# Reading the face of a RelE toxin, one side chain at a time

An aspartate gives this site its character. It sits on a helix of the target, in a patch that also holds oily side chains and a lysine, so a binder has to satisfy a charge and cover grease in nearly the same place. The target is the addiction module toxin RelE from Sphingobacteriales, one half of a toxin-antitoxin pair.

Target, RelE: MHLEFLITEPFDNDMKSLLPVLQKRIKKTINSISGSLLNGKDKFTGRASMPHSFNLKDGLTSSLYLVEVGEGKKMIVAVDDDPIFDKLSLTLFRLVDNEKGDSVYKEIGQRLYKNQGLLK

The starting binder is an antibody Fv, and each chain is numbered straight through from its own first residue.

Starting design, VH and VL: VH: QVQLVQSGSELKKPGASVRISCKASGYNAMNNALNWVRQAPGQGLEWMGWIYFYIENITYAQAFTGRFVFSLDTSVNTAYLQINSLEAGDTAVYYCARSIKQQPFALDYWGQGTLVTVSS VL: QSALTQPPSASGSPGQSVTISCTGTSSDSGRFRSVSWYQQHPGSAPKLIIYEVSKRPSGVPDRFSGSKSGNTASLTVSGLQAEDEADYYCSSAGSTNTMVFGGGTKLTVL

The aspartate is Asp12. Around it lie Phe5 and Ile7 on a strand, and Phe11, Lys27, Ile30 and Asn31 on helices. Structures and binding outcomes alike are computed from models of the two partners together, not measured. Each design below changes the template, meaning the best design so far.

## VH Ile55 to Leu

Ile55 sits in CDR-H2, packed against the target's Phe5, Lys27 and Ile30, while its backbone hydrogen-bonds to Asn31. Is a swap to Leu likely to harm binding?

No, it is predicted to be beneficial, and Leu55 joins the template. The old contacts stay and Ile7 is added. Leucine is as oily as isoleucine but branches differently, which probably lets it reach this extra neighbor.

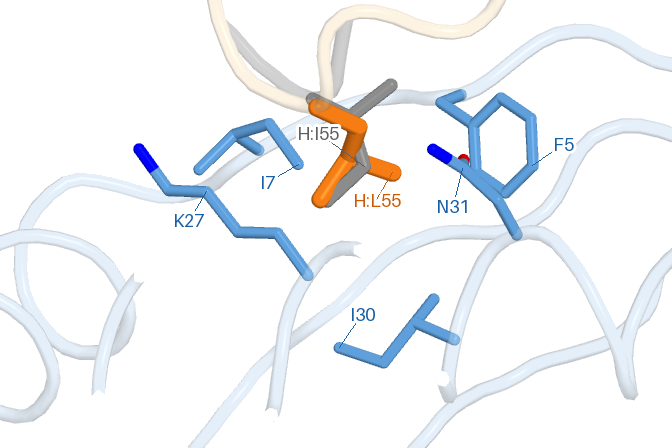
VH Ile55 to Leu beside the target's Phe5, Ile7, Lys27, Ile30 and Asn31, with the old side chain in gray, the new one in orange and the target in blue. These views use one predicted model apiece and draw its polar contacts as dashes; the text goes by what most predictions agree on, which may be fewer bonds.

## VH Tyr54 to Gln

Next door in CDR-H2, Tyr54 packs on Ile7, Phe11, Asp12 and Lys27 of the target. Its side chain hydrogen-bonds to Asp12 and its backbone to Lys27. Does Gln in its place make the binder stick better?

No, predicted binding becomes far worse, and the template stands. The model finds no reliable placement for this design, so there are no new contacts to read. Gln is polar, but it lacks the aromatic ring, and that lost oily surface is a plausible cause.

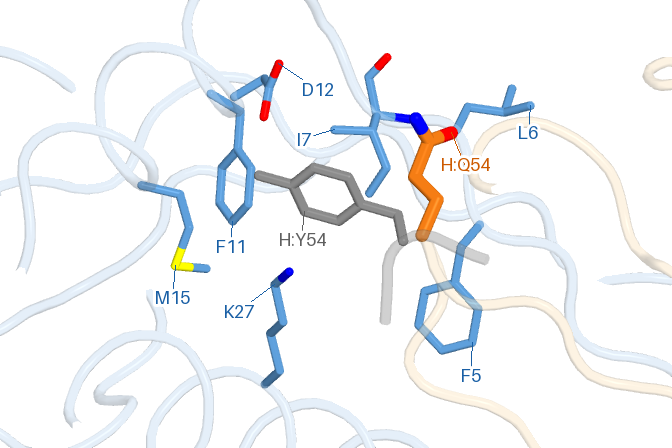
VH Tyr54 to Gln, laid onto the earlier design's pose, near the target's Ile7, Phe11, Asp12 and Lys27.

## VH Gln102 to Phe

Gln102, in CDR-H3, packs on the target's Glu4 and Leu6, and its backbone hydrogen-bonds to Glu4 and Lys87. Is a large aromatic residue here harmful or helpful to the complex?

Neither: the prediction is roughly neutral, and Gln102 stays in the template. Phe102 keeps both backbone hydrogen bonds and the packing on Leu6, but gives up the packing on Glu4. Since the backbone bonds survive, the side chain may matter less here.

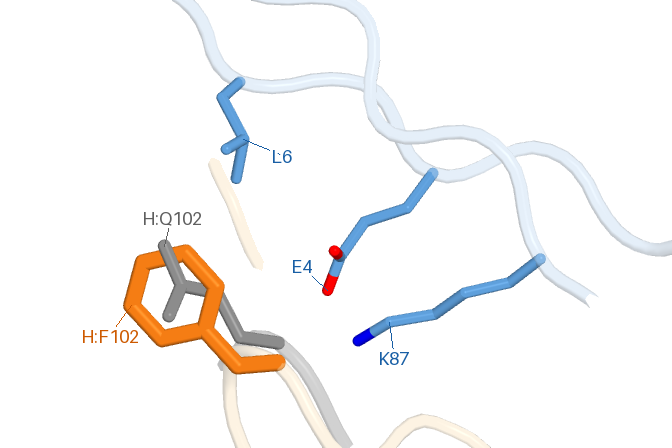
VH Gln102 to Phe near the target's Glu4, Leu6 and Lys87.

## VH Glu56 to His

Glu56 is at the edge of CDR-H2, only grazing the target's Asn31. What consequence does a swap to His have for binding?

Binding is predicted to become much weaker, so Glu56 stays. Again the model cannot settle on a placement. The swap removes a negative charge from a region that includes the target's Lys27, which may matter, but the slight contact of Glu56 does not explain so large a drop.

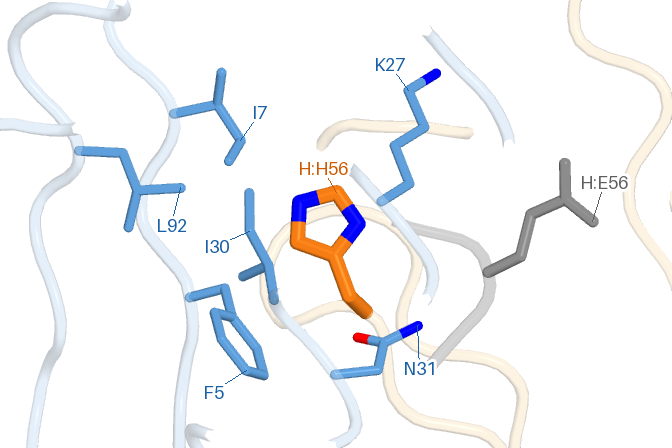
VH Glu56 to His, laid onto the earlier design's pose, near the target's Lys27, Ile30 and Asn31.

## VH Met30 to Phe with VH Asn57 to Leu

Two swaps arrive together. Met30, in CDR-H1, packs on the target's Ile7 and Asp12. Asn57, in CDR-H2, packs on Phe5 and Asn31 and hydrogen-bonds to Asn31 through its side chain. Does the pair leave binding intact?

No, the pair is predicted to impair it, and the template is unchanged. Phe30 keeps Asp12 but loses Ile7. Leu57 still packs on Phe5 and Asn31 but, having no polar group, cannot keep the hydrogen bond. Either loss could contribute; this design cannot separate them.

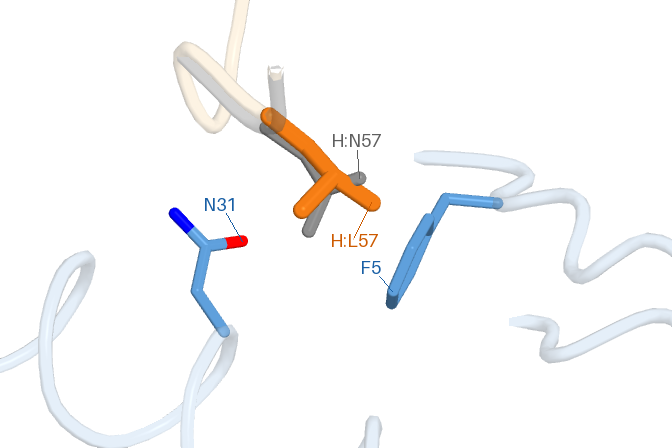
VH Asn57 to Leu, one of the two swaps, near the target's Phe5 and Asn31.

## VH Gln102 to Lys with VL Ser34 to Ala

Gln102 returns, now swapped for Lys, while Ser34 in CDR-L1 becomes Ala. Gln102 has the Glu4, Leu6 and Lys87 contacts described above; Ser34 only skims the target's Phe85. Is the pair likely to be harmful?

No, it is likely neutral by prediction, and neither swap is carried forward. Lys102 keeps the backbone hydrogen bonds and the packing on Leu6, losing Glu4, while Ala34 now packs on Phe85. The preserved backbone bonds may again explain the small effect, though two compensating changes could look the same.

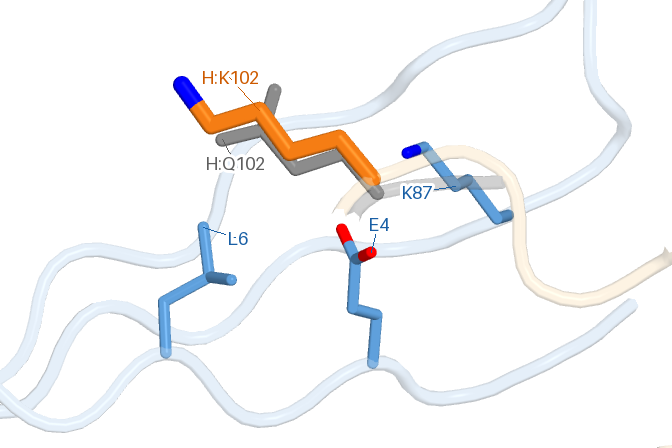
VH Gln102 to Lys near the target's Glu4, Leu6 and Lys87.

## VL Gly94 to Asn

Gly94, in CDR-L3, has no side chain and makes only marginal contact with the target's His2. Does giving it an Asn side chain make the binder stick better?

No, predicted binding gets worse, and Gly94 stays. Asn94 finds no lasting partner on the target, and over in VH, Asn57 loses its packing on Asn31. The added bulk may disturb the fit without paying for itself, but the contacts give only a partial account.

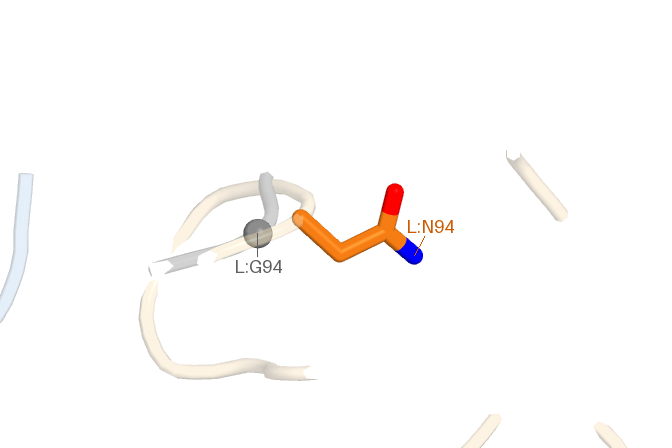
VL Gly94 to Asn, with no target residue close enough to be drawn.

## VH Phe105 to Ser

Phe105, in CDR-H3, lays its ring against the target's His2. Is replacing it with small, polar Ser harmful or helpful?

Harmful, according to the prediction, so Phe105 stays. Ser105 has no steady contact with the target. Elsewhere VH Tyr52 gains Phe5 and Gln102 gains a hydrogen bond to the backbone of Phe5, but VH Asn31 loses its packing on Leu6 and Ile7, and Tyr54 loses Lys27. Serine is probably too small to replace the ring's cover over His2.

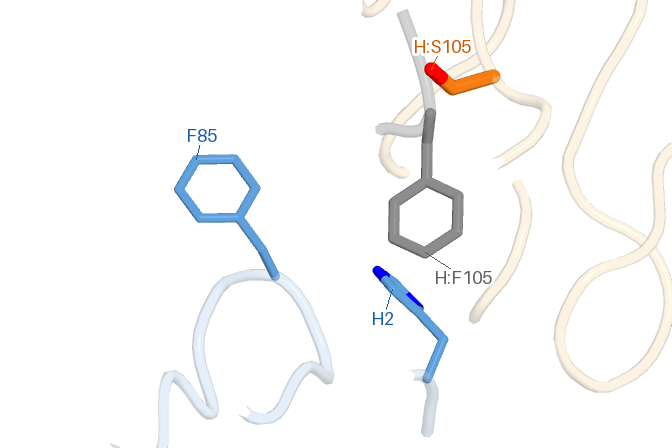
VH Phe105 to Ser near the target's His2 and Phe85.

## VH Asn57 to Lys

Asn57 is swapped alone this time, for Lys. In the template it still packs on the target's Phe5 and Asn31, with a side-chain hydrogen bond to Asn31. What does the change do to binding?

Binding is predicted to become much weaker, and Asn57 remains. The modelled binder shifts to a different pose, where Lys57 packs on Thr8 and Glu9 and hydrogen-bonds to the backbone of Ile7. A long, charged side chain is likely a poor match for the oily surface of Phe5.

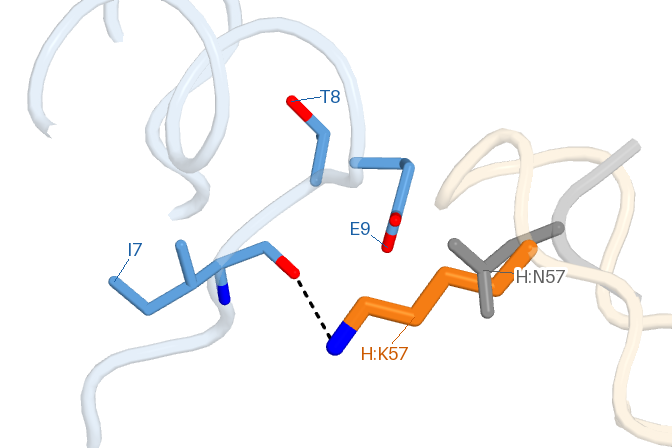
VH Asn57 to Lys, with the old binder laid onto the new pose, near the target's Ile7, Thr8 and Glu9.

## VH Asn57 to Phe with VH Lys101 to Gln

Position 57 now takes Phe, giving up the same Asn31 hydrogen bond, and Lys101 in CDR-H3, which merely brushes the target's Glu4, becomes Gln. Does this pair leave binding intact?

Yes, and it is predicted to improve it; both swaps enter the template. Phe57 packs on Leu3, Phe5, Asn31, Ser34 and Gly35, Gln101 packs on Leu6, and VH Tyr52 picks up Phe5. The broad ring at 57 plausibly helps by covering more surface, but the two swaps share the credit.

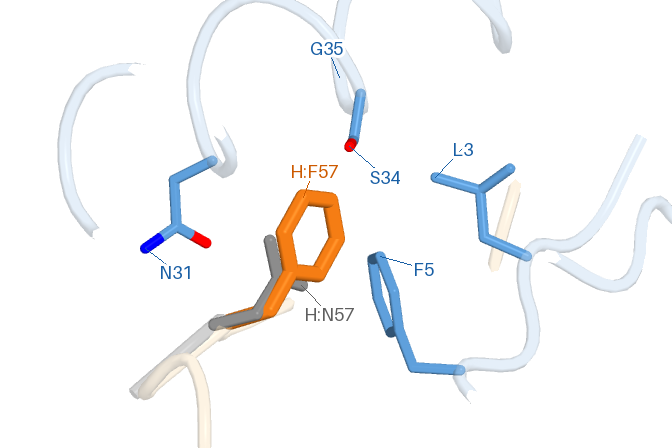
VH Asn57 to Phe near the target's Leu3, Phe5, Asn31, Ser34 and Gly35.

## VH Tyr54 to Leu

Tyr54 is tested again, with its packing on Ile7, Phe11, Asp12 and Lys27 and its side-chain hydrogen bond to Asp12. Is oily Leu likely to be harmful here?

Yes, likely harmful by prediction, and Tyr54 stays. Leu54 still packs on Ile7 and Asp12 but loses Phe11, Lys27 and the Asp12 hydrogen bond. VH Glu56 does form a salt bridge with Lys27, yet that does not rescue the prediction. Leucine offers grease without a polar group for Asp12, which probably costs it.

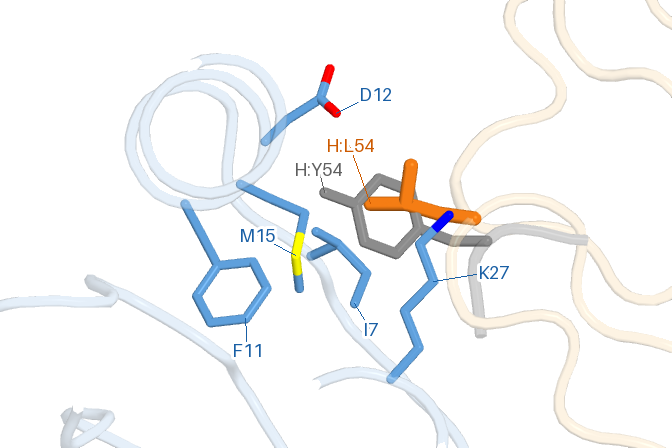
VH Tyr54 to Leu near the target's Ile7, Phe11, Asp12 and Lys27.

## VH Phe57 to Arg with VH Pro104 to Asn

Phe57, with its broad packing from Leu3 to Gly35, becomes Arg. Pro104, in CDR-H3 and only lightly touching the target's Glu4 and Lys87, becomes Asn. Do these swaps make the binder stick better?

No, predicted binding is far worse, and both are dropped. The pose changes: Arg57 forms salt bridges with Glu4 and Asp82 and packs on Phe85, while Asn104 packs on Pro83. Arg57 finds acidic partners, but perhaps only by abandoning the oily patch; the share due to Asn104 is unknown.

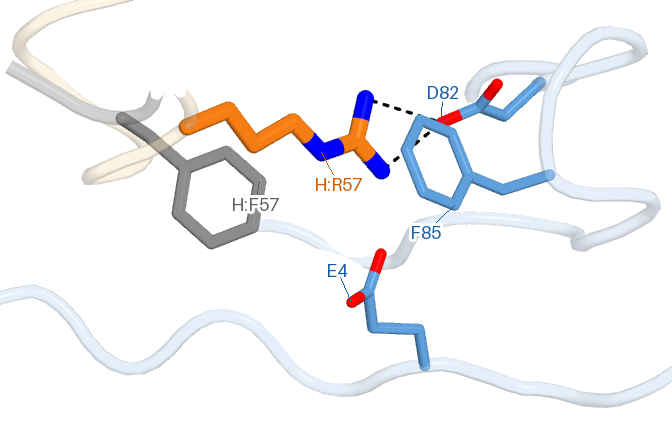
VH Phe57 to Arg, with the old binder laid onto the new pose, near the target's Glu4, Asp82 and Phe85.

## VH Tyr52 to Phe

Tyr52, in CDR-H2, packs on the target's Glu4 and Phe5, and its side chain hydrogen-bonds to the backbone of Leu3. Is removing its hydroxyl harmful or helpful?

Helpful, the prediction says, and Phe52 joins the template. The hydrogen bond and the Glu4 packing go, but Phe52 packs on both Phe5 and Ile7. A fully nonpolar ring probably suits these oily neighbors better, enough to outweigh the lost bond.

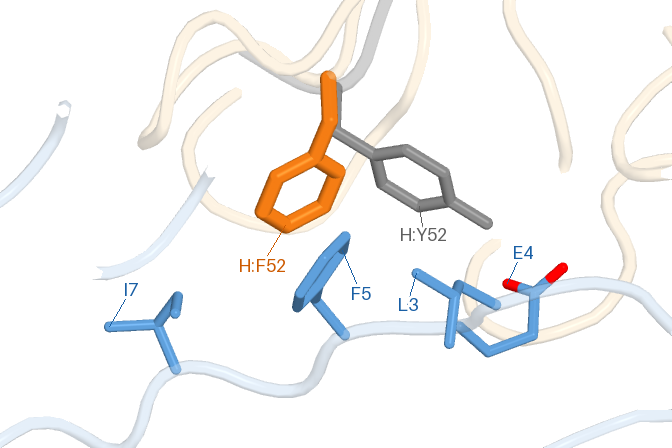
VH Tyr52 to Phe near the target's Leu3, Glu4, Phe5 and Ile7.

## VH Tyr54 to Val with VH Pro104 to Gln

Tyr54, with its full set of contacts around Asp12, becomes Val, and Pro104, now packed on the target's Glu4, becomes Gln. What consequence does this have for binding?

Binding is predicted to become much weaker, and the template holds. Val54 keeps only Ile7 and the backbone hydrogen bond to Lys27. Gln104 gains a hydrogen bond to the backbone of Leu3, and VH Glu56 a salt bridge with Lys27. Valine is probably too small to fill tyrosine's place, though Gln104 may share the blame.

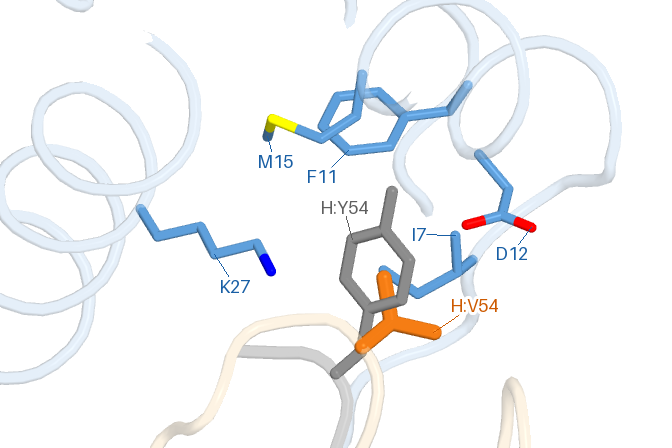
VH Tyr54 to Val near the target's Ile7, Phe11, Asp12 and Lys27.

## The design that stands at the end

The best design is the template with Phe52, Leu55, Phe57 and Gln101 in VH, and VL as it began. It is predicted to bind far better than the start.

Final design, VH and VL: VH: QVQLVQSGSELKKPGASVRISCKASGYNAMNNALNWVRQAPGQGLEWMGWIFFYLEFITYAQAFTGRFVFSLDTSVNTAYLQINSLEAGDTAVYYCARSIQQQPFALDYWGQGTLVTVSS VL: QSALTQPPSASGSPGQSVTISCTGTSSDSGRFRSVSWYQQHPGSAPKLIIYEVSKRPSGVPDRFSGSKSGNTASLTVSGLQAEDEADYYCSSAGSTNTMVFGGGTKLTVL

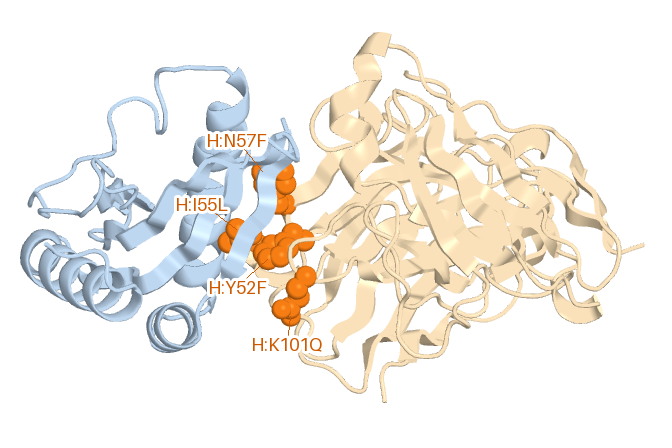
The whole final complex, target in pale blue and binder in pale orange, with the changed side chains as orange spheres.

## What this target wants from a binder

The predictions favor a CDR-H2 that is mostly oily with one well-placed polar group. Tyr54 is that group's carrier: it pairs a ring with a hydrogen bond to Asp12, and Gln, Leu and Val all fare worse, Val in company with another swap. Around it, the strand residues Phe5 and Ile7 favor Phe at 52 and Leu at 55. Position 57 appears to favor a broad aromatic, though Phe57 was only tried alongside Gln101. Positive charge there is best avoided: Lys fails alone, and Arg fails alongside Asn104.

At the edges, the predictions favor keeping Glu56 over His, for reasons the contacts leave open, Phe105 over Ser to cover His2, and VL Gly94 over Asn. Position 102 looks forgiving, provided its backbone hydrogen bonds survive. Met30 and Pro104 were changed only alongside other residues, so their own preferences remain unsettled.